# Designing an antibody Fv against a Sel1 repeat family protein

Target, a Sel1 repeat family protein from a Gammaproteobacteria bacterium: MKAAEQGDAEAQFHLGLIYDLGDGVPEDNATAMHWYQKAAEQGEVRAQVNLGSMYARGDGVLKDDMAAFNWYQKAAELGFAMAQYNVGVMYDFGRGVPENEVMAVHWYQKSAKQGDFFAQWNLAVKLYNGEGVAEDKVQAYAWIDIAAERSNNSEIIDVKEIIASTLTQAEIAAAENLSIELSKTSDRKAE

Starting Fv, numbered sequentially along each chain: VH: QVQLVQSGAEVKKPGASVKLSCKASGYTSLSYYAHWVRQAPGQSLEWLGWIDHKKGETQYSQKFQDRVTITRDTSARTSYMELSSLRSGDTAVYFCARSHDLPGNLTMNYWGKGTLVTVSS VL: DIQMTQSPDSLAVSLGERATINCKSSQSLYDEKYKKNLLAWYQQKPGQPPKVLIYWASTRASGVPDRFSASGSGTDFTLTISSLQAADVAVYYCHQSYSDRQTFGQGTKVEIK

Backbone model:
Amino acid sequence: MKAAEQGDAEAQFHLGLIYDLGDGVPEDNATAMHWYQKAAEQGEVRAQVNLGSMYARGDGVLKDDMAAFNWYQKAAELGFAMAQYNVGVMYDFGRGVPENEVMAVHWYQKSAKQGDFFAQWNLAVKLYNGEGVAEDKVQAYAWIDIAAERSNNSEIIDVKEIIASTLTQAEIAAAENLSIELSKTSDRKAE
Amino acid sequence: QVQLVQSGAEVKKPGASVKLSCKASGYTSLSYYAHWVRQAPGQSLEWLGWIDHKKGETQYSQKFQDRVTITRDTSARTSYMELSSLRSGDTAVYFCARSHDLPGNLTMNYWGKGTLVTVSS
Amino acid sequence: DIQMTQSPDSLAVSLGERATINCKSSQSLYDEKYKKNLLAWYQQKPGQPPKVLIYWASTRASGVPDRFSASGSGTDFTLTISSLQAADVAVYYCHQSYSDRQTFGQGTKVEIK
């Protein structure tokens, strides 16, 4: 608390998180938002994402999709994969910005290349359906295959099997090679 | 794992309406179809309708189309089913279920535990 | 609406024996765009929600044991349990999603003889 009151951005973020979760204090969304706001204004990217999420849900503040988009966008341009995913979602559903599936895919691609699990999953579905991007079931399989390696989530396994059922053996082999190639980028960033 | 958490049991009088909710919890897809299916005691499954969670488009069974309304709240990952003009024959367990947003496959892969609605005078 | 008719209505089979359930639709379920029959099979045990076993008429869902298999196309479909186990006592439903207005068969109850 003392470091946060003195302007330490990381301390401000952690204090916001304590009130957001109710960790040793009663949960207090308004207080959490206050401290996140201070940290976010100093460029603390986790606070920017959490503040954006509070606006998107209306936690401690009236729901405001435009404010949510603006905070997510700032963190996304700093390269934060979760923020890039959230910007993609906001374009996908037209929240705080006009709906635009092409922009959604653009931001999902950036996030997916950084290993963001949900971005990889959503990108695979977009490629399978040809929504915001030309239909490409081979690339769709490659992305869902990467997501499946990181999760025992049954929905991911189902999607992978469904996509595989639409491919020839040659196409599956090509997609598996592509999956390996795409994973090298994600693995390097995780190191 | 995705879990479909349904609202609690309801007791209603004939002529009333009921609105049930189904919330997806856990890490799950943003694009899917939410289905509603009911089963009266000792009877077969009856499909009531679906909603495309992203687009908000709906389709209803012919039998129920004049009395059922399915809606959703995309930010809460929740679907709702409202059945109006209740009668004793509407006493049933009401399930929510979901299918992937994959063209050509609307198989209901995940199911809620069901909500009992009892209609009695 | 597409009518879905199952036979038999109930079936008693000895443990380890083969169980066969038939489903007939009032029109073809074959989708030319996806080249699949949009027919699924569900299992429902007492007091539980249904669980998908088969989709696209013949594809086993994830985690479903190999003793469950299915075949058919167009209007005629079959679910087979190659060696019935006690855990397989349930009601089985076929379901079509070819039409936007989906329908279930009436169900087939499988019991141990």

All structures and effects on binding here are a model's predictions, plausible but not measured.

## VH Asp101 to Glu

Swapping VH Asp101 to Glu is expected to leave affinity about unchanged. Both CDR-H3 residues hydrogen bond to target Asn129 through the backbone, and both put a negative charge near target Glu131. The starting Fv remains the current lead.

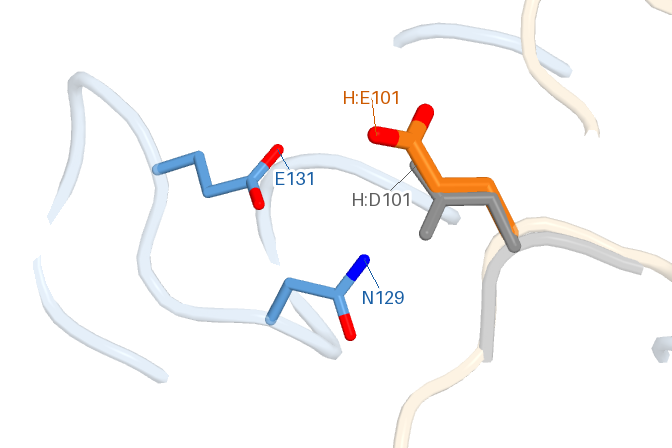
VH Asp101 to Glu near target Asn129 and Glu131, with the old side chain gray, the new one orange and target residues blue. Here and below, any dashes link polar atoms that lie close in one sampled model; a bond that most other predictions lack is treated as absent in the text.

## VL Tyr55 to Leu

The framework swap VL Tyr55 to Leu is expected to reduce affinity and is dropped. Tyrosine only grazes target Glu161 and Ile162, yet with leucine the complex cannot be modelled reliably. Such light contact does not explain the loss, though the ring may support neighboring loops.

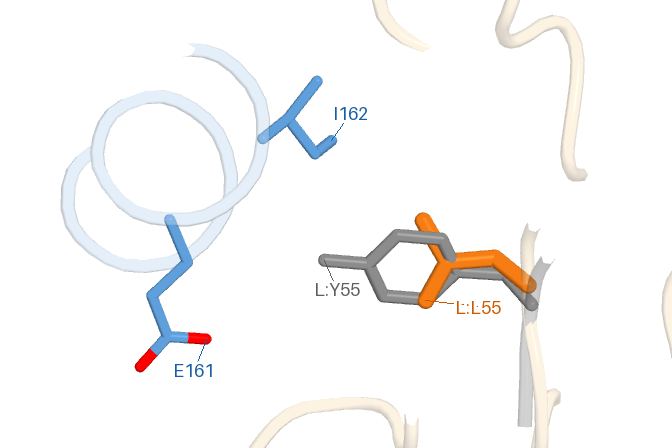
VL Tyr55 to Leu beside target Glu161 and Ile162.

## VH Thr28 to Glu and VH Leu102 to Gln

Together, VH Thr28 to Glu and VH Leu102 to Gln are expected to reduce affinity greatly, and neither is kept. In the current lead, Thr28 in CDR-H1 hydrogen bonds to target Glu155, while Leu102 in CDR-H3 rests against target Tyr128, Val159 and Ile162. The new design has no dependable binding pose. An acid beside an acid could be responsible, as could a polar amide on a hydrophobic patch.

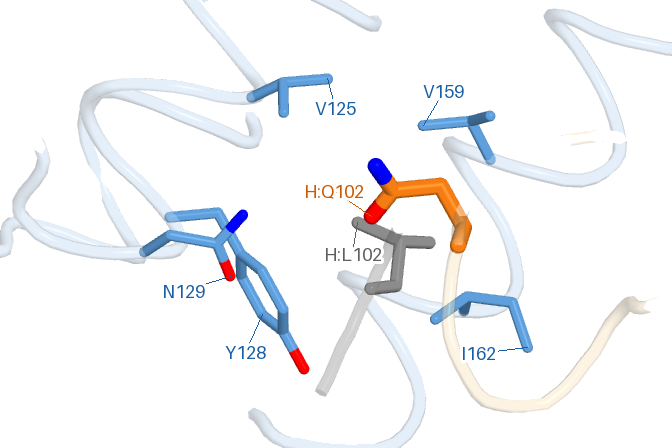
VH Leu102 to Gln among target Val125, Tyr128, Asn129, Val159 and Ile162.

## VH Ser29 to Gly

VH Ser29 to Gly is expected to enhance affinity, and this design becomes the current lead. The CDR-H1 serine lies against target Trp121, whereas glycine makes a backbone hydrogen bond to target Glu155. VH Leu30 also reaches target Asn122, and VH Gln1 engages target Ser154 more closely. Glycine's small size and flexibility may let the loop settle better.

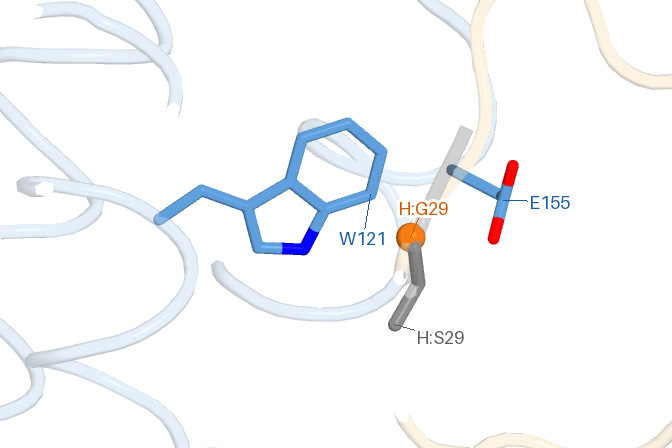
VH Ser29 to Gly near target Trp121 and Glu155.

## VH Lys54 to Val

Little change in affinity is expected from VH Lys54 to Val, so lysine stays. This CDR-H2 lysine forms salt bridges with target Asp92, Glu99 and Glu101, but also sits near the positive target Lys126. Valine keeps only the packing on target Asp92 and Phe93, and VH His53 joins it against Phe93. Relieved repulsion and added packing may offset the lost salt bridges.

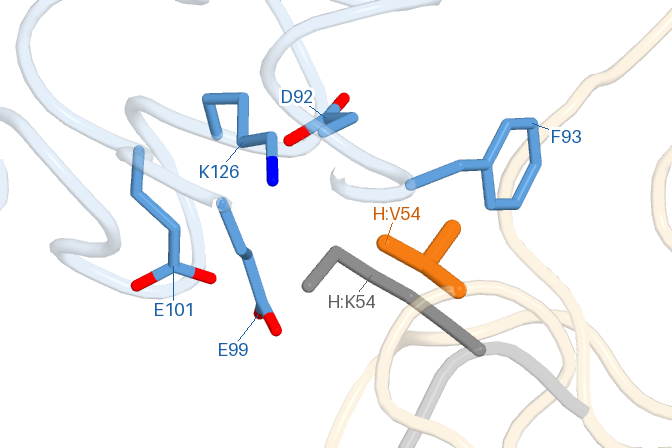
VH Lys54 to Val near target Asp92, Phe93, Glu99, Glu101 and Lys126.

## VH Tyr27 to Trp

With VH Tyr27 to Trp, affinity is expected to hold steady, and the current lead stands. Either CDR-H1 ring packs against target Phe117 and Phe118, and the backbone hydrogen bond to target Asn153 persists. The larger ring finds no new partner.

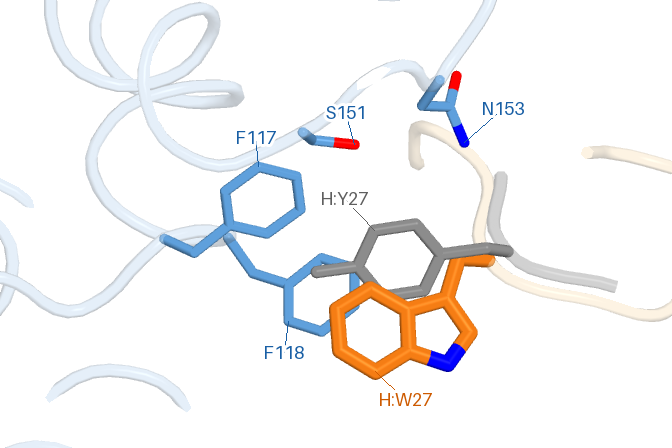
VH Tyr27 to Trp beside target Phe117, Phe118, Ser151 and Asn153.

## VH Leu102 to Arg

On its own, VH Leu102 to Arg is expected to reduce affinity sharply and is discarded. Leucine fits against target Tyr128, Val159 and Ile162, while arginine yields no reliable pose. This patch probably needs a nonpolar partner, which would also fit the earlier design containing Gln102.

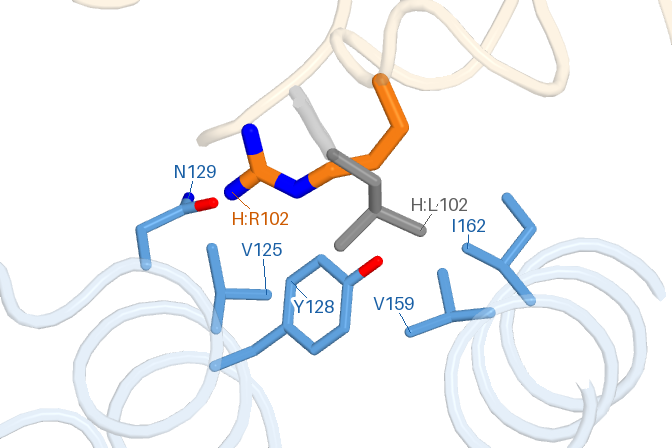
VH Leu102 to Arg among target Val125, Tyr128, Asn129, Val159 and Ile162.

## VL Ser62 to Thr

VL Ser62 to Thr is expected to be roughly neutral for affinity and is not adopted. The CDR-L2 serine brushes target Ile157, Asp158 and Glu161, and threonine hydrogen bonds to the acids. VH Gln1 meanwhile loses contacts around target Asn152 to Ser154. The new bonds may add little because they replace bonds to water.

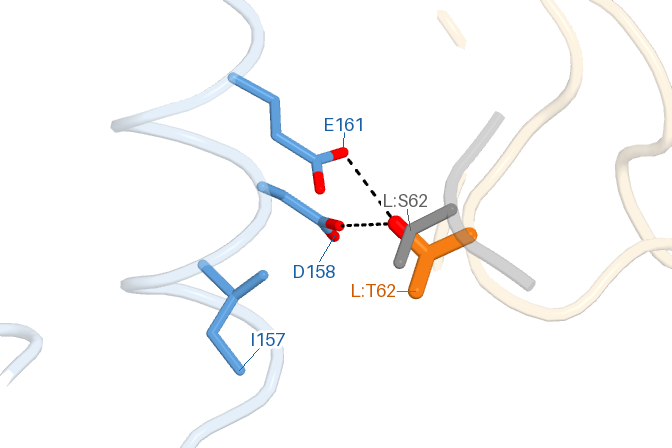
VL Ser62 to Thr near target Ile157, Asp158 and Glu161.

## VL Tyr34 to Glu and VL Trp56 to Ser

Pairing VL Tyr34 to Glu with VL Trp56 to Ser gives about the same expected affinity, so the current lead is unchanged. Position 34 in CDR-L1 only skims the target near Lys137 with either residue. In CDR-L2, serine gives up tryptophan's packing on target Ile162 and Ser165, suggesting that this contact is dispensable. VH Gly29 also loses its bond to target Glu155, so that bond alone may not explain glycine's benefit.

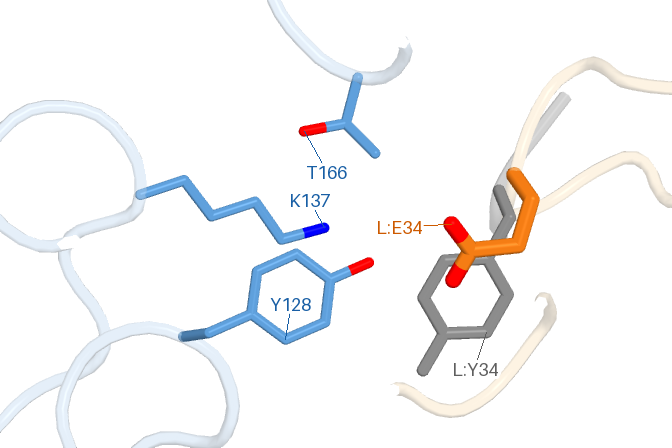
VL Tyr34 to Glu near target Tyr128, Lys137 and Thr166.

## VH Asn105 to Lys and VL Tyr55 to Phe

No real shift in affinity is expected from VH Asn105 to Lys combined with VL Tyr55 to Phe, and both are set aside. Asn105 in CDR-H3 and Tyr55 each touch target Ile162, but neither replacement holds a stable contact. Since phenylalanine is tolerated here and leucine is not tolerated alone, VL position 55 may need its ring more than its hydroxyl.

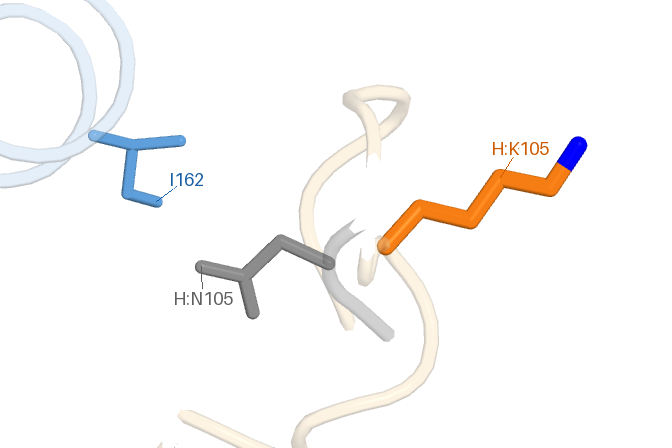
VH Asn105 to Lys beside target Ile162.

## VH Leu30 to Tyr

Swapping VH Leu30 to Tyr is expected to reduce affinity, so leucine stays in CDR-H1. Tyrosine still meets target Val89 and Phe93 but loses target Asn122, and VH Gln1 sheds some contacts. The bulkier ring may fit this spot poorly and shift the loop.

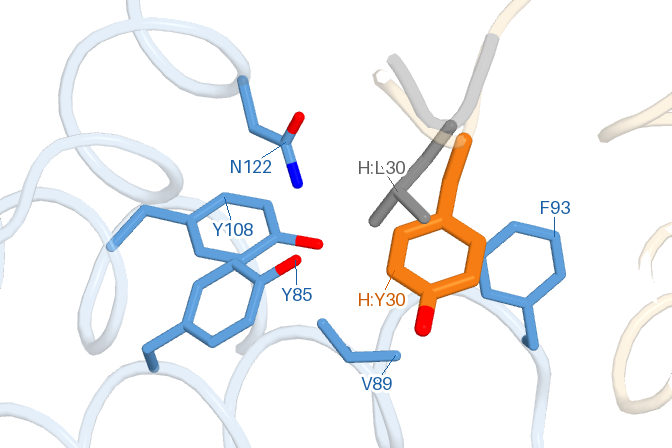
VH Leu30 to Tyr among target Tyr85, Val89, Phe93, Tyr108 and Asn122.

## VH Tyr110 to Val

Affinity is expected to stay similar with VH Tyr110 to Val, which is not carried forward. The CDR-H3 tyrosine hydrogen bonds to target Ser154, Glu155 and Asp158, while valine merely brushes Glu155. The contacts do not explain why so much can be lost at so little predicted cost.

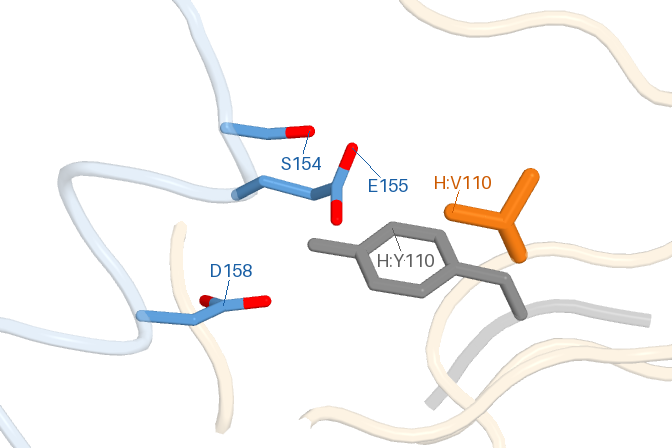
VH Tyr110 to Val near target Ser154, Glu155 and Asp158.

## VL Trp56 to Asn and VL Ser62 to Met

The pair VL Trp56 to Asn and VL Ser62 to Met leaves expected affinity about level, and the current lead holds. Asparagine abandons target Ile162 and scarcely reaches target Ser165, while methionine gains packing on target Ile157. These changes may cancel, or both CDR-L2 positions may simply matter little.

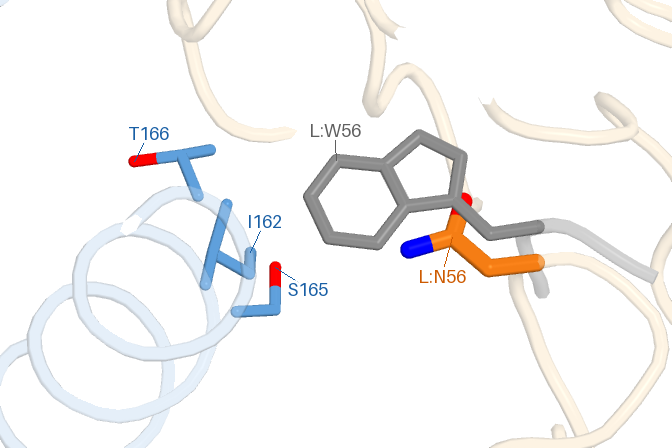
VL Trp56 to Asn near target Ile162, Ser165 and Thr166.

## VH Pro103 to Lys

VH Pro103 to Lys is expected to enhance affinity greatly, making this design the current lead. Proline in CDR-H3 only packs against target Asn129. Lysine keeps that contact, adds backbone hydrogen bonds with target Tyr128 and Asn129, and forms a salt bridge with target Glu131. The gain plausibly comes from the complementary charge and from a freer backbone, which now has the amide hydrogen that proline lacks.

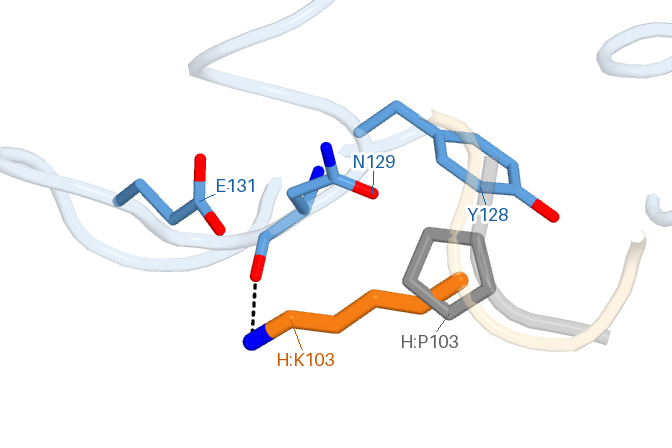
VH Pro103 to Lys beside target Tyr128, Asn129 and Glu131.

## VH Lys54 to His and VH Asn105 to Tyr

Adding VH Lys54 to His and VH Asn105 to Tyr is expected to enhance affinity further, and both are kept. Histidine retains the packing on target Asp92 and Phe93, hydrogen bonds to Asp92, and removes the repulsion with target Lys126. Neighboring VH Lys55 leaves target Glu131 and takes over the salt bridges to target Glu99 and Glu101. Tyr105 offers target Ile162 a broader nonpolar face than asparagine does, and VH His100 now touches Ile162 too. Neither swap is tested alone, so their shares are unknown.

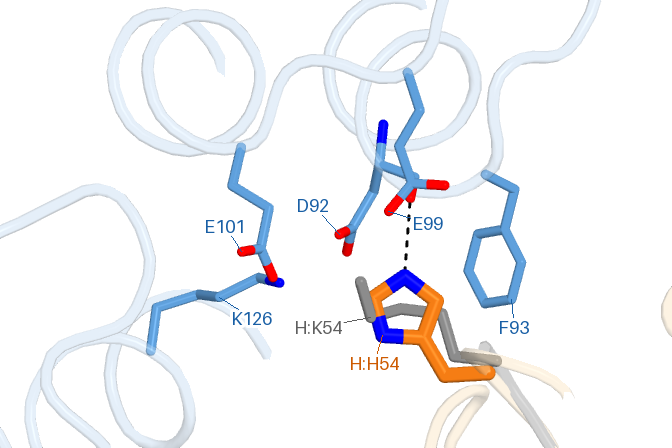
VH Lys54 to His near target Asp92, Phe93, Glu99, Glu101 and Lys126.

## The best design

The best design carries VH Ser29 to Gly, Lys54 to His, Pro103 to Lys and Asn105 to Tyr, with VL unchanged. It is expected to enhance affinity greatly over the starting Fv, and its interface is modelled with confidence.

Its sequence: VH: QVQLVQSGAEVKKPGASVKLSCKASGYTGLSYYAHWVRQAPGQSLEWLGWIDHHKGETQYSQKFQDRVTITRDTSARTSYMELSSLRSGDTAVYFCARSHDLKGYLTMNYWGKGTLVTVSS VL: DIQMTQSPDSLAVSLGERATINCKSSQSLYDEKYKKNLLAWYQQKPGQPPKVLIYWASTRASGVPDRFSASGSGTDFTLTISSLQAADVAVYYCHQSYSDRQTFGQGTKVEIK

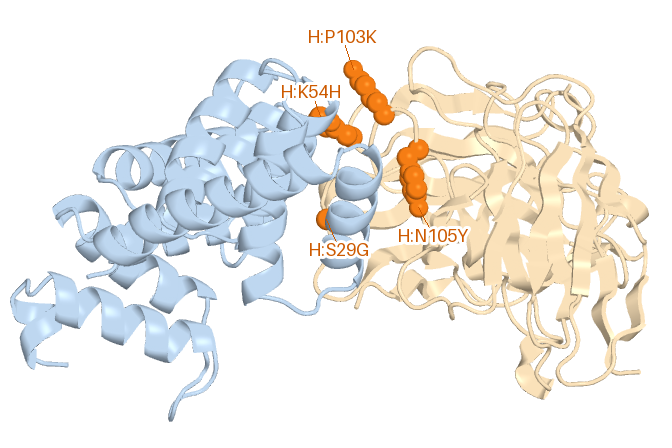
The whole complex, with the target pale blue, the Fv pale orange and the side chains that differ from the start as orange spheres.

## What this target wants from a binder

The predictions favor an interface carried mainly by VH. Leu102 covers the hydrophobic patch of target Val125, Tyr128, Val159 and Ile162, and Leu30 fits against target Val89 and Phe93. An aromatic residue at VH 27 suits target Phe118, with glycine preferred over serine at VH 29.

Lysine is favored at VH 103, although its salt bridge to target Glu131 does not persist in the best design, so its backbone bonds may matter more. VH His54 and Tyr105 are favored as a pair. The target's acids meet basic partners, with VH Lys55 at Glu99 and Glu101, and VH Arg98 and His100 at Glu155 and Asp158, though these binder positions are never varied.

VH 110 and VL 34, 56 and 62 appear tolerant, while VL 55 seems to need an aromatic ring. The predictions argue against arginine, and probably other polar side chains, at VH 102, against tyrosine's bulk at VH 30, and against leucine at VL 55.